Two residues from the end of the target's chain sits a phenylalanine, its large, greasy ring part of a tail that runs beside a glycine-rich helix. The tail, the helix and their neighbors form the site studied here, on an AgmX/PglI C-terminal domain-containing protein from Xanthomonadaceae. The binder is a nanobody of 123 residues. All the structures and effects on binding described here come from computer prediction, not from experiments.

Target sequence: MTAFILLALQLATAPVSFEQAKVLADSYEASLSPSAKLALVKTQGGALGAAFEKCGSLAESPIKPFTVVAHVSEIGATDQTWLSGNSSLAQCVQRKLSTATFPANGGRSFYTSYEFTFEP

Starting nanobody: QVQLVETGGGLVQAGGSLRLSCAASGSTSGILAVGWFRQAPGKEREFVATILWFNSETYYADSVKGRFTISRDNGKNMVYLQMHSLKPEDTAIYYCAAKVFGHRVSLRDYDYWGQGTQVTVSS

The two are predicted to dock like this:
């Protein structure tokens, strides 16, 4: 019984790579109804705008693209993030996004991503 | 919920100058970028210039580099397109457009558009 509980907790907390987290985020986002996707995008837009307000002075020219993947807990709190990109801007944005909150998703955790590209 | 209003269009002779203005209102705190696009009769809308809100970095189409300058008035939510050395091929309706922060951020797709202002360059 104790070993089973420890194994279950260990599996639930097993390390997830950026690539695995991104796949989970893409899958979750693809499953959403149009209205749920709009709500998610609105929450992400607010969080990303707030992050750039604090981090924007770190931007270098040209601005390099980056992606942050987040895991959102059952209560709507961001509890883990992954970053693809290594600029000071990207790292600052990742740190700010790690405190973002979302509306509760019916008591279910989920993965989501923030993608930032510059292709004028 | 961003509203954009362009002003400053008109008729000008080739080699002349014109300054377009774009006033942004509404929920402007989430703006990432404001850009200018143009559409000539019978042609597709094309990118002209964009400015990033948070650091004022600018991007230009090759066809306007060195002739056009995009700028913003920090604190008034105004964006300007200063056009010099105008050519007949610059004749178009010019649109101001805003990109807001969201799930996926790309400077190719803009979320809000103004009504446009006509620029006519006579030879």
């Amino acid at each position: 019984m104790t070993a089973f509980i420890l194994l279950a907790l260990q599996l639930a907390t097993a390390p997830v790579s950026f690539e695995q987290a991104k796949v989970l985020a893409d899958s979750y986002e693809a499953s959403l109804s149009p209205s749920a996707k709009l709500a998610l995008v609105k929450t992400q837009g607010g969080a990303l705008g707030a992050a750039f307000e604090k981090c924007g002075s770190l931007a270098e020219s040209p601005i390099k693209p980056f992606t942050v993947v987040a895991h959102v807990s059952e209560i709507g709190a961001t509890d883990q993030t992954w970053l693809s990109g290594n600029s000071s801007l990207a790292q600052c944005v990742q740190r700010k996004l790690s405190t973002a909150t979302f509306p509760a998703n019916g008591g279910r955790s989920f993965y989501t991503s923030y993608e930032f590209t510059f292709e004028p | 919920q961003v509203q954009l209003v362009e002003t400053g269009g008109g008729l000008v002779q080739a080699g002349g100058s014109l300054r377009l203005s774009c006033a942004a209102s509404g929920s402007t705190s989430g703006i990432l970028a404001v850009g200018w696009f143009r559409q000539a009769p019978g042609k597709e809308r094309e990118f002209v210039a964009t400015i990033l809100w948070f650091n004022s970095e600018t991007y230009y189409a090759d066809s306007v580099k060195g002739r056009f300058t995009i700028s913003r008035d920090n604190g008034k939510n105004m964006v300007y397109l200063q056009m010099h050395s105008l050519k007949p091929e610059d004749t178009a309706i010019y649109y101001c457009a805003a990109k807001v922060f969201g799930h996926r951020v790309s400077l190719r797709d803009y979320d809000y558009w103004g009504q446009g202002t006509q620029v006519t360059v006579s030879s």

Residues are numbered sequentially along each chain, not by an antibody scheme. That phenylalanine is the target's Phe118. The nanobody's CDR3 loop lies along the target's Glu115 to Glu119 and reaches the helix, while CDR2 meets the stretch from Phe52 to Ile63 and the end of the tail. Every mutation is in the nanobody and is made on the current lead, the best design so far.

## Trial 1: positions 101 and 108

CDR3 receives methionine in place of Phe101 and tyrosine in place of Arg108. Phe101 rests on the target's Gly45, Leu48, Gly49 and Phe52, and Arg108 forms a salt bridge with the target's Glu119. The pair is computed to be strongly unfavorable, and no reliable pose emerges. Losing either the ring or the charge pair could be responsible.

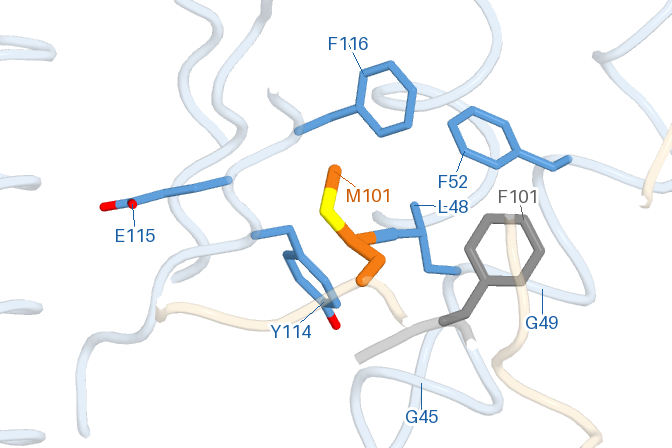
Methionine in place of Phe101 near the target's Gly45, Leu48, Gly49 and Phe52, with the old side chain gray, the new one orange and target residues blue. Here and below, any dashes link polar atoms that lie close in one sampled model; the discussion ignores those that don't recur across predictions.

## Trial 2: positions 32 and 101

This trial puts phenylalanine in place of Leu32, a CDR1 residue that grazes the target's Phe116, and alanine in place of Phe101 on the helix. The result is computed to be unfavorable, with an uncertain pose. Glycines have no side chain and leave a flat patch on a helix, which alanine is probably too small to cover, though the two mutations cannot be separated here.

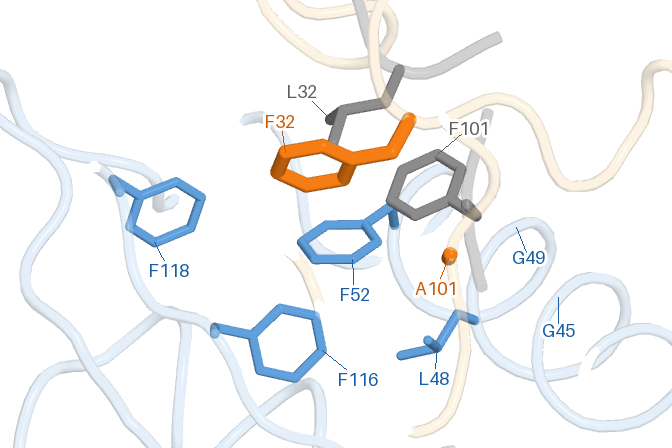
Alanine in place of Phe101 and phenylalanine in place of Leu32, with the target's Leu48, Phe52, Phe116 and Phe118.

## Trial 3: positions 52 and 104

The mutations are proline in place of Leu52 in CDR2 and isoleucine in place of Arg104 in CDR3. Leu52 leans on the target's Phe118, while Arg104 makes a salt bridge with the target's Glu115 but also lies near its positive Lys22. Together they are computed to be unfavorable, and the model cannot place the nanobody with confidence. Proline may distort CDR2, and isoleucine brings a nonpolar group among charges.

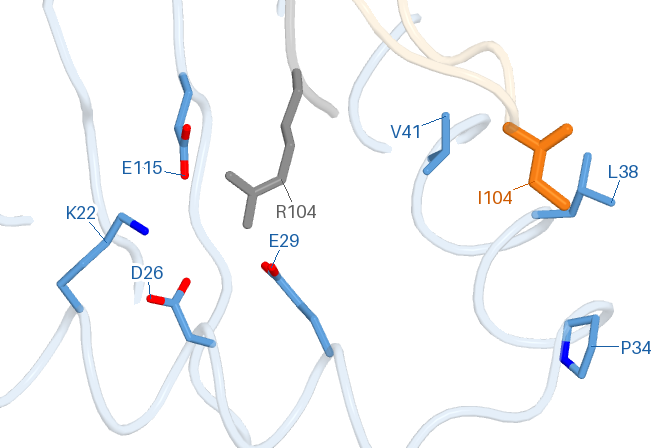
Isoleucine in place of Arg104, laid onto the earlier design's pose, near the target's Lys22, Glu29 and Glu115.

## Trial 4: position 104

With lysine in place of Arg104, the residue paired with the target's Glu115 stays positive. The mutation is computed to be neutral, so the current lead stands. Lysine still lies against Glu115, but both the salt bridge and the close approach to the target's Lys22 disappear. A lost attraction and a lost repulsion may roughly cancel.

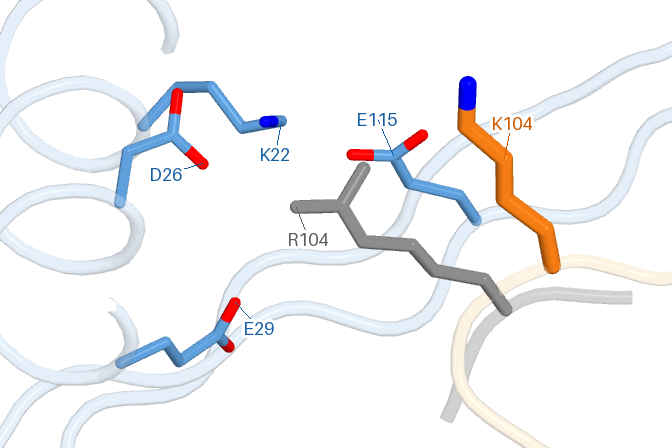
Lysine in place of Arg104, with the target's Lys22, Asp26, Glu29 and Glu115.

## Trial 5: positions 101 and 105

Next come aspartate in place of Phe101, on the helix, and leucine in place of Val105. Val105 touches the target's Phe116 and makes backbone hydrogen bonds with its Glu115 and Thr117. This combination is computed to be strongly unfavorable and yields no trustworthy pose. Burying a charge on a nonpolar patch is costly, which makes aspartate a likely culprit, although leucine may contribute.

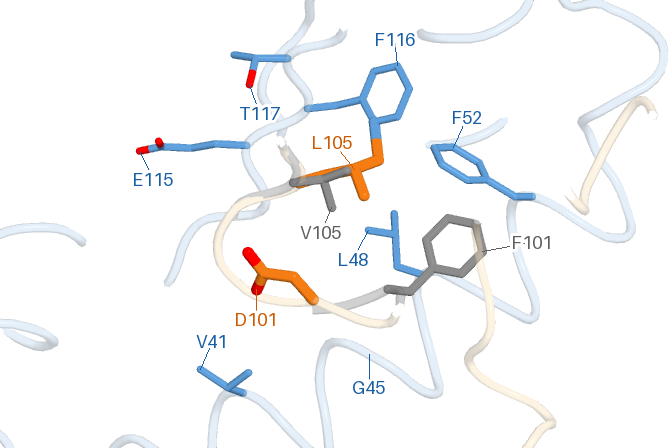
Leucine in place of Val105 and aspartate in place of Phe101, near the target's Leu48, Phe52, Glu115, Phe116 and Thr117.

## Trial 6: positions 55 and 101

Aspartate in place of Asn55, a CDR2 residue that brushes the target's Ala59 and Ile63, accompanies tyrosine in place of Phe101 on the helix. The variant is computed to be unfavorable, and its pose is unresolved. Tyrosine's hydroxyl may lack room or a partner, or the new aspartate may be repelled by the target's nearby glutamates.

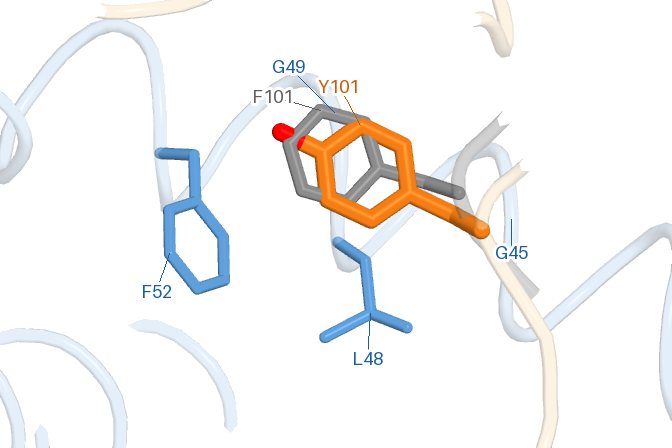
Tyrosine in place of Phe101, with the target's Gly45, Leu48, Gly49 and Phe52.

## Trial 7: position 101

Threonine in place of Phe101 changes only the residue covering the target's Gly45, Leu48, Gly49 and Phe52. It is computed to be strongly unfavorable, leaving no dependable pose. Because the mutation stands alone, the loss belongs to this position. A short, polar side chain presumably cannot replace a broad ring, and every earlier variant lacking Phe101 also loses ground.

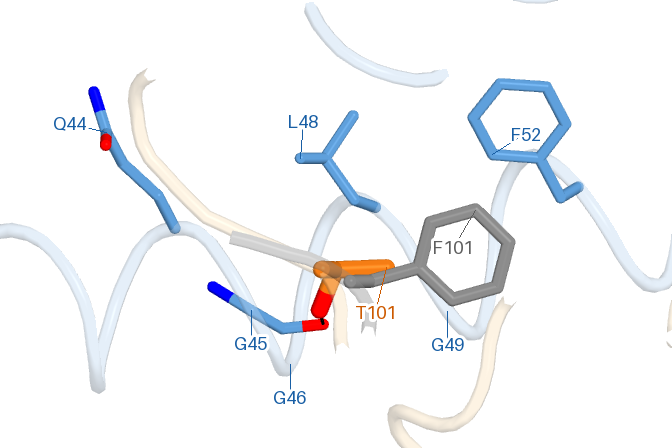
Threonine in place of Phe101, facing the target's Gly45, Leu48, Gly49 and Phe52.

## Trial 8: positions 59 and 106

Here CDR2 takes lysine in place of Tyr59, which rests on the target's Pro120, and CDR3 takes asparagine in place of Ser106, which skims the target's Thr117. The effect is computed to be neutral, and neither mutation is kept. Lysine still meets Pro120, while asparagine only brushes the target's Thr117 and Glu119. Both positions appear to lie at a forgiving edge of the interface.

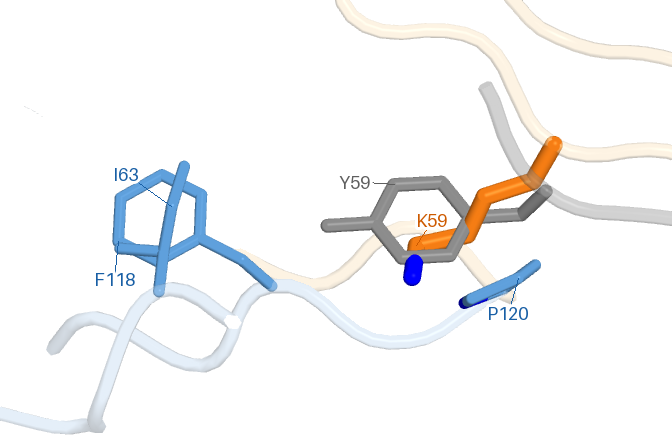
Lysine in place of Tyr59, with the target's Ile63, Phe118 and Pro120.

## Trial 9: positions 52 and 102

Methionine in place of Leu52, which touches the target's Phe118, is combined with alanine in place of Gly102, a CDR3 residue lightly touching the target's Val41, Gly45 and Leu48. These mutations are computed to be unfavorable, with no convincing pose. Glycine may allow a tight turn that alanine hinders, or flexible methionine may fit less well than leucine.

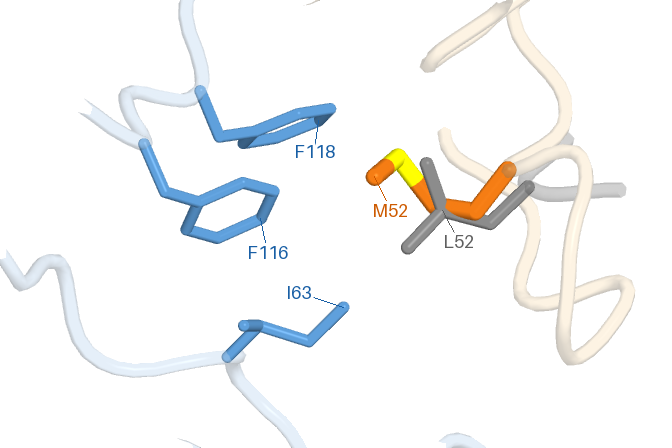
Methionine in place of Leu52, near the target's Ile63, Phe116 and Phe118.

## Trial 10: positions 52 and 101

Glutamine in place of Leu52 and leucine in place of Phe101 alter the contacts with the target's Phe118 and its helix, respectively. The outcome is computed to be strongly unfavorable, and the pose is again uncertain. Greasiness alone may not suffice at position 101, but polar glutamine beside an aromatic ring could also explain the loss.

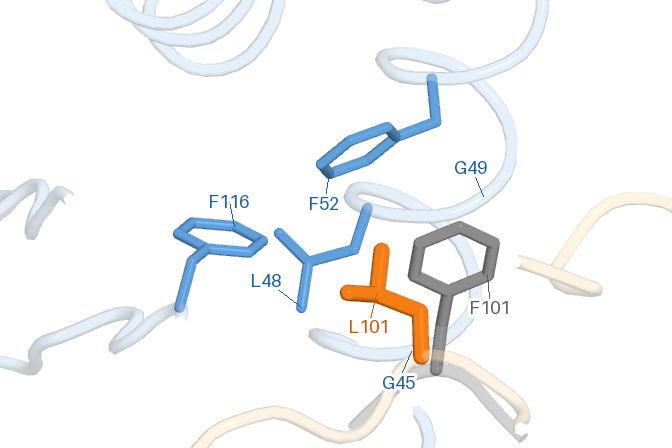
Leucine in place of Phe101, with the target's Gly45, Leu48, Gly49, Phe52 and Phe116.

## Trial 11: positions 103 and 105

CDR3 receives proline in place of His103 and threonine in place of Val105. His103 hydrogen-bonds to the target's Glu29, Gln44 and the backbones of Ser113 and Glu115, and touches its Val41. Val105 lies along the target's Glu115 to Thr117. The pair is computed to be favorable and becomes the current lead.

Pro103 sits against the target's Glu29, Val41 and Gln44, keeping only the backbone bond to Glu115. Thr105 preserves the backbone pairing with Glu115 and Thr117, and the nanobody's Leu107 adds a backbone bond to Thr117. Proline may stiffen the loop, while threonine, branched like valine, suits an extended strand. Neither can take the credit alone.

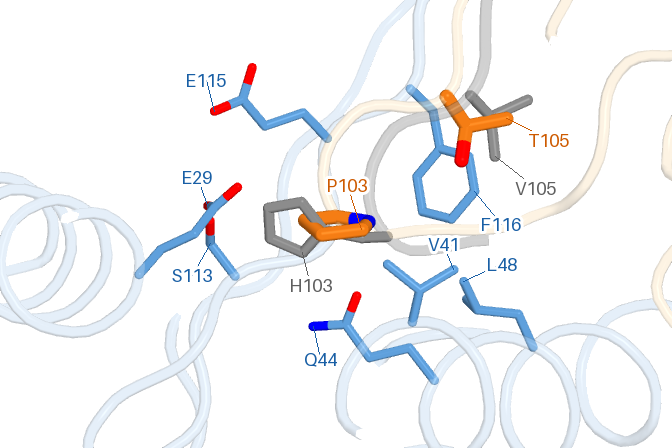
Proline in place of His103 and threonine in place of Val105, with the target's Glu29, Val41, Gln44, Glu115 and Phe116.

## Trial 12: positions 54 and 57

In CDR2, glutamine in place of Phe54 comes with tryptophan in place of Glu57. Phe54 lies on the target's Phe52 and Gly56, and Glu57 hydrogen-bonds to the target's Ser61. The change is computed to be strongly unfavorable, and no pose can be trusted. Glutamine gives up a ring against the helix, and tryptophan may be too bulky for its spot.

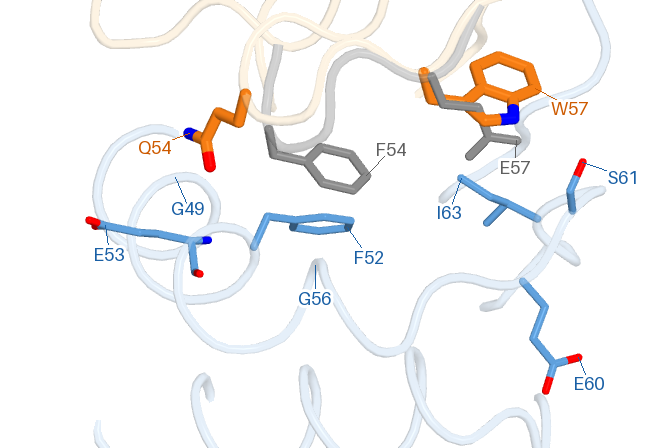
Tryptophan in place of Glu57 and glutamine in place of Phe54, laid onto the earlier design's pose, near the target's Phe52, Gly56, Ser61 and Ile63.

## Trial 13: position 57

Glutamine in place of Glu57 removes the charge from the residue bonded to the target's Ser61 while keeping its shape. This mutation is computed to be favorable and joins the current lead. Gln57 loses the hydrogen bond and instead rests against the target's Ser61 and Ile63. Farther away, the nanobody's Arg104 gains hydrogen bonds to the target's Ser113, while Leu107 loses its backbone bond. A neutral amide probably sits more easily than a carboxylate between the target's greasy Ile63 and negative Glu60.

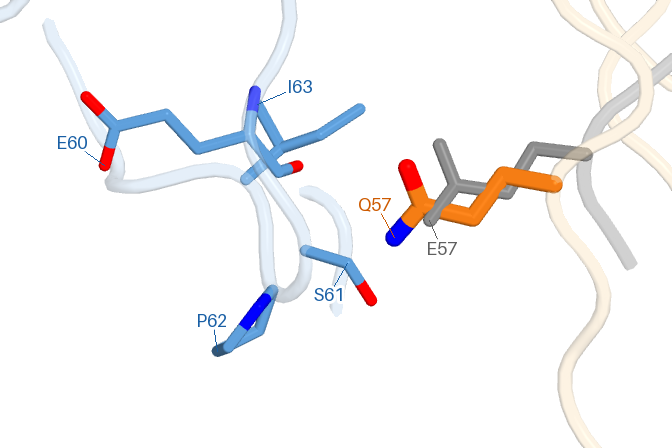
Glutamine in place of Glu57, with the target's Glu60, Ser61, Pro62 and Ile63.

## Trial 14: positions 52 and 107

Serine in place of Leu52 and isoleucine in place of Leu107 change two residues that touch the target's Phe118. The variant is computed to be unfavorable. Both new residues still reach Phe118, and Ile107 adds contact with the target's Pro120 and a backbone bond to its Thr117, although the nanobody's Gln57 leaves the target's Ile63. These contacts do not clearly explain the loss, but small, polar serine may shield the ring poorly.

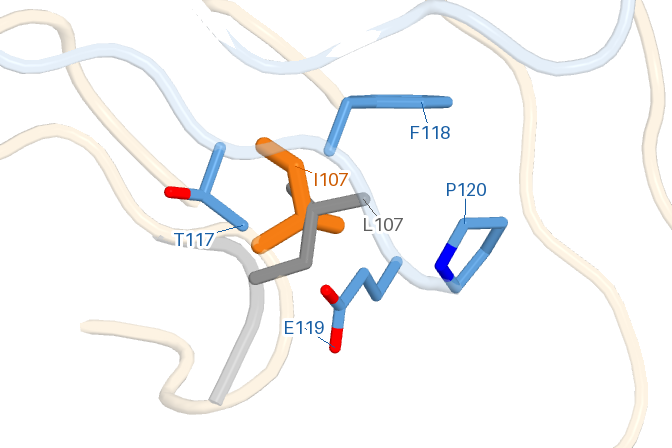
Isoleucine in place of Leu107, with the target's Thr117, Phe118, Glu119 and Pro120.

## Trial 15: position 105

Isoleucine in place of Thr105 enlarges the residue that pairs with the backbone of the target's Glu115 and Thr117 and touches its Phe116. The swap is computed to be neutral and is not carried forward. Ile105 retains those contacts and also reaches the target's Phe118. Valine, threonine and isoleucine all branch next to the backbone, so holding a strand shape may matter more here than polarity.

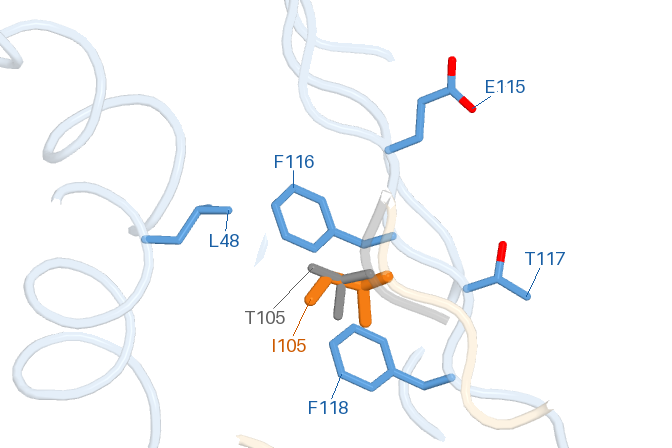
Isoleucine in place of Thr105, with the target's Glu115, Phe116, Thr117 and Phe118.

## Trial 16: positions 32 and 104

Two earlier mutations now meet: phenylalanine in place of Leu32 and lysine in place of Arg104. In the current lead, Leu32 just grazes the target's Phe118, while Arg104 forms salt bridges with the target's Glu29 and Glu115, bonds to its Ser113 and lies near its Lys22. Together they are computed to be favorable, and both are kept.

Phe32 now sits against Phe118, and Lys104 retains only its contact with Glu115. The nanobody's Phe101 gains the target's Phe116, and Leu107 gains its Glu119 and Pro120, though a few contacts elsewhere lapse. Lysine alone is neutral in trial 4, which hints that the new ring contact helps, but that comparison uses an earlier design. If so, the loss in trial 2 probably reflects the missing Phe101.

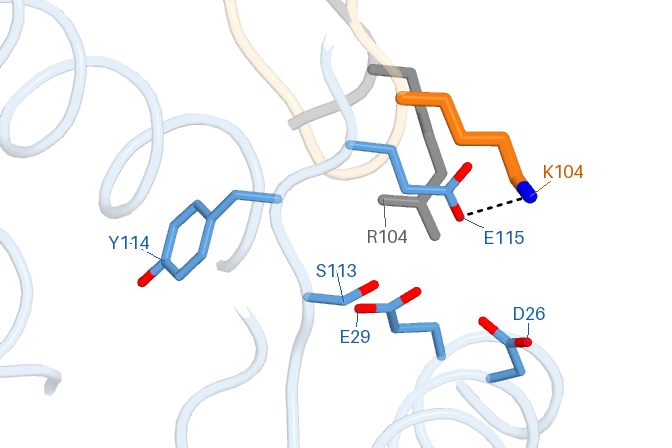
Lysine in place of Arg104, with the target's Asp26, Glu29, Ser113 and Glu115.

## Trial 17: position 54

Leucine in place of Phe54 alters a residue now spanning the target's Phe52, Gly56 and Phe118. This single mutation is computed to be strongly unfavorable. Leu54 keeps Phe52 and picks up the target's Ile63, but reaches neither Gly56 nor Phe118, and the nanobody's Gln57, Phe101 and Arg108 each lose a contact. A broad ring seems necessary to bridge helix and tail, which also fits trial 12.

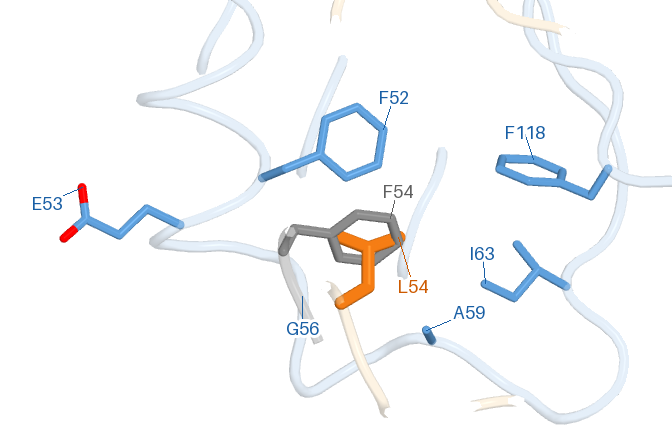
Leucine in place of Phe54, near the target's Phe52, Gly56, Ile63 and Phe118.

## Trial 18: positions 102 and 107

CDR3 takes asparagine in place of Gly102, which lightly touches the target's Gln44, Leu48 and Tyr114, and tryptophan in place of Leu107, which covers the target's Phe118 to Pro120. The pair is computed to be unfavorable, so the current lead stays. Asn102 makes only glancing contacts, and Trp107 misses Pro120. The nanobody's Phe54 and Phe101 lose the target's Phe118 and Phe116, respectively, although other contacts form. Added bulk at either position may shift the loops out of their best fit.

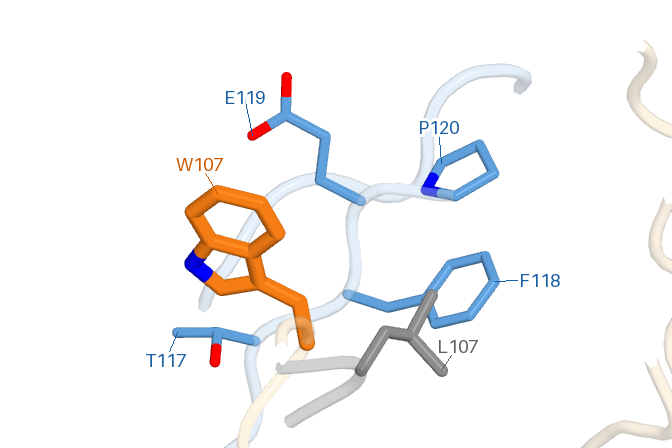
Tryptophan in place of Leu107, with the target's Thr117, Phe118, Glu119 and Pro120.

## The resulting design

The best design is the one from trial 16, carrying Phe32, Gln57, Pro103, Lys104 and Thr105. It is computed to be far more favorable than the start, and its interface is predicted with confidence.

Final nanobody: QVQLVETGGGLVQAGGSLRLSCAASGSTSGIFAVGWFRQAPGKEREFVATILWFNSQTYYADSVKGRFTISRDNGKNMVYLQMHSLKPEDTAIYYCAAKVFGPKTSLRDYDYWGQGTQVTVSS

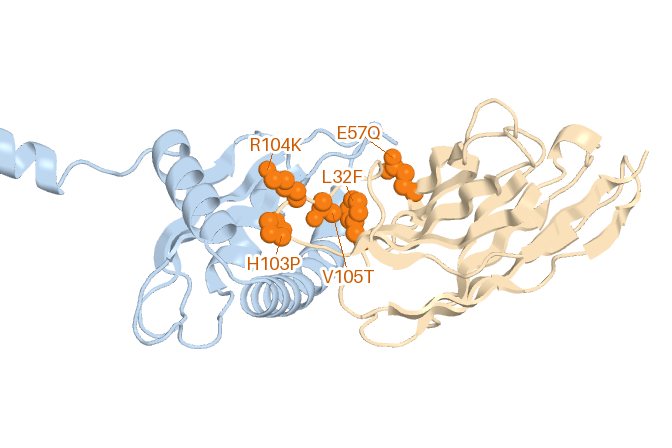
The whole final complex, with the target pale blue, the nanobody pale orange and the side chains that differ from the start as orange spheres.

## What this target wants from a binder

Above all, the predictions favor two phenylalanines in the binder: Phe101 on the target's Leu48, Gly49, Phe52 and Phe116, and Phe54 bridging its Phe52, Gly56 and Phe118. Every variant replacing either fares worse, and single mutations confirm the sensitivity of both positions. The predictions also favor nonpolar cover for the target's Phe118, supplied by the binder's Phe32 and Leu107.

Along the target's Glu115 to Thr117, they favor backbone pairing, with proline at binder position 103 and a branched residue such as threonine or isoleucine at 105. Neutral glutamine is preferred to glutamate at 57. The binder's Arg108 keeps its salt bridge with the target's Glu119, though its value is never isolated, whereas salt bridges from 104 appear dispensable and positions 59 and 106 seem tolerant.

The changes to avoid, on these predictions, are smaller, polar or charged replacements for the two main rings. Replacing the binder's Leu52 or enlarging its Gly102 also looks risky, although that evidence comes only from paired mutations.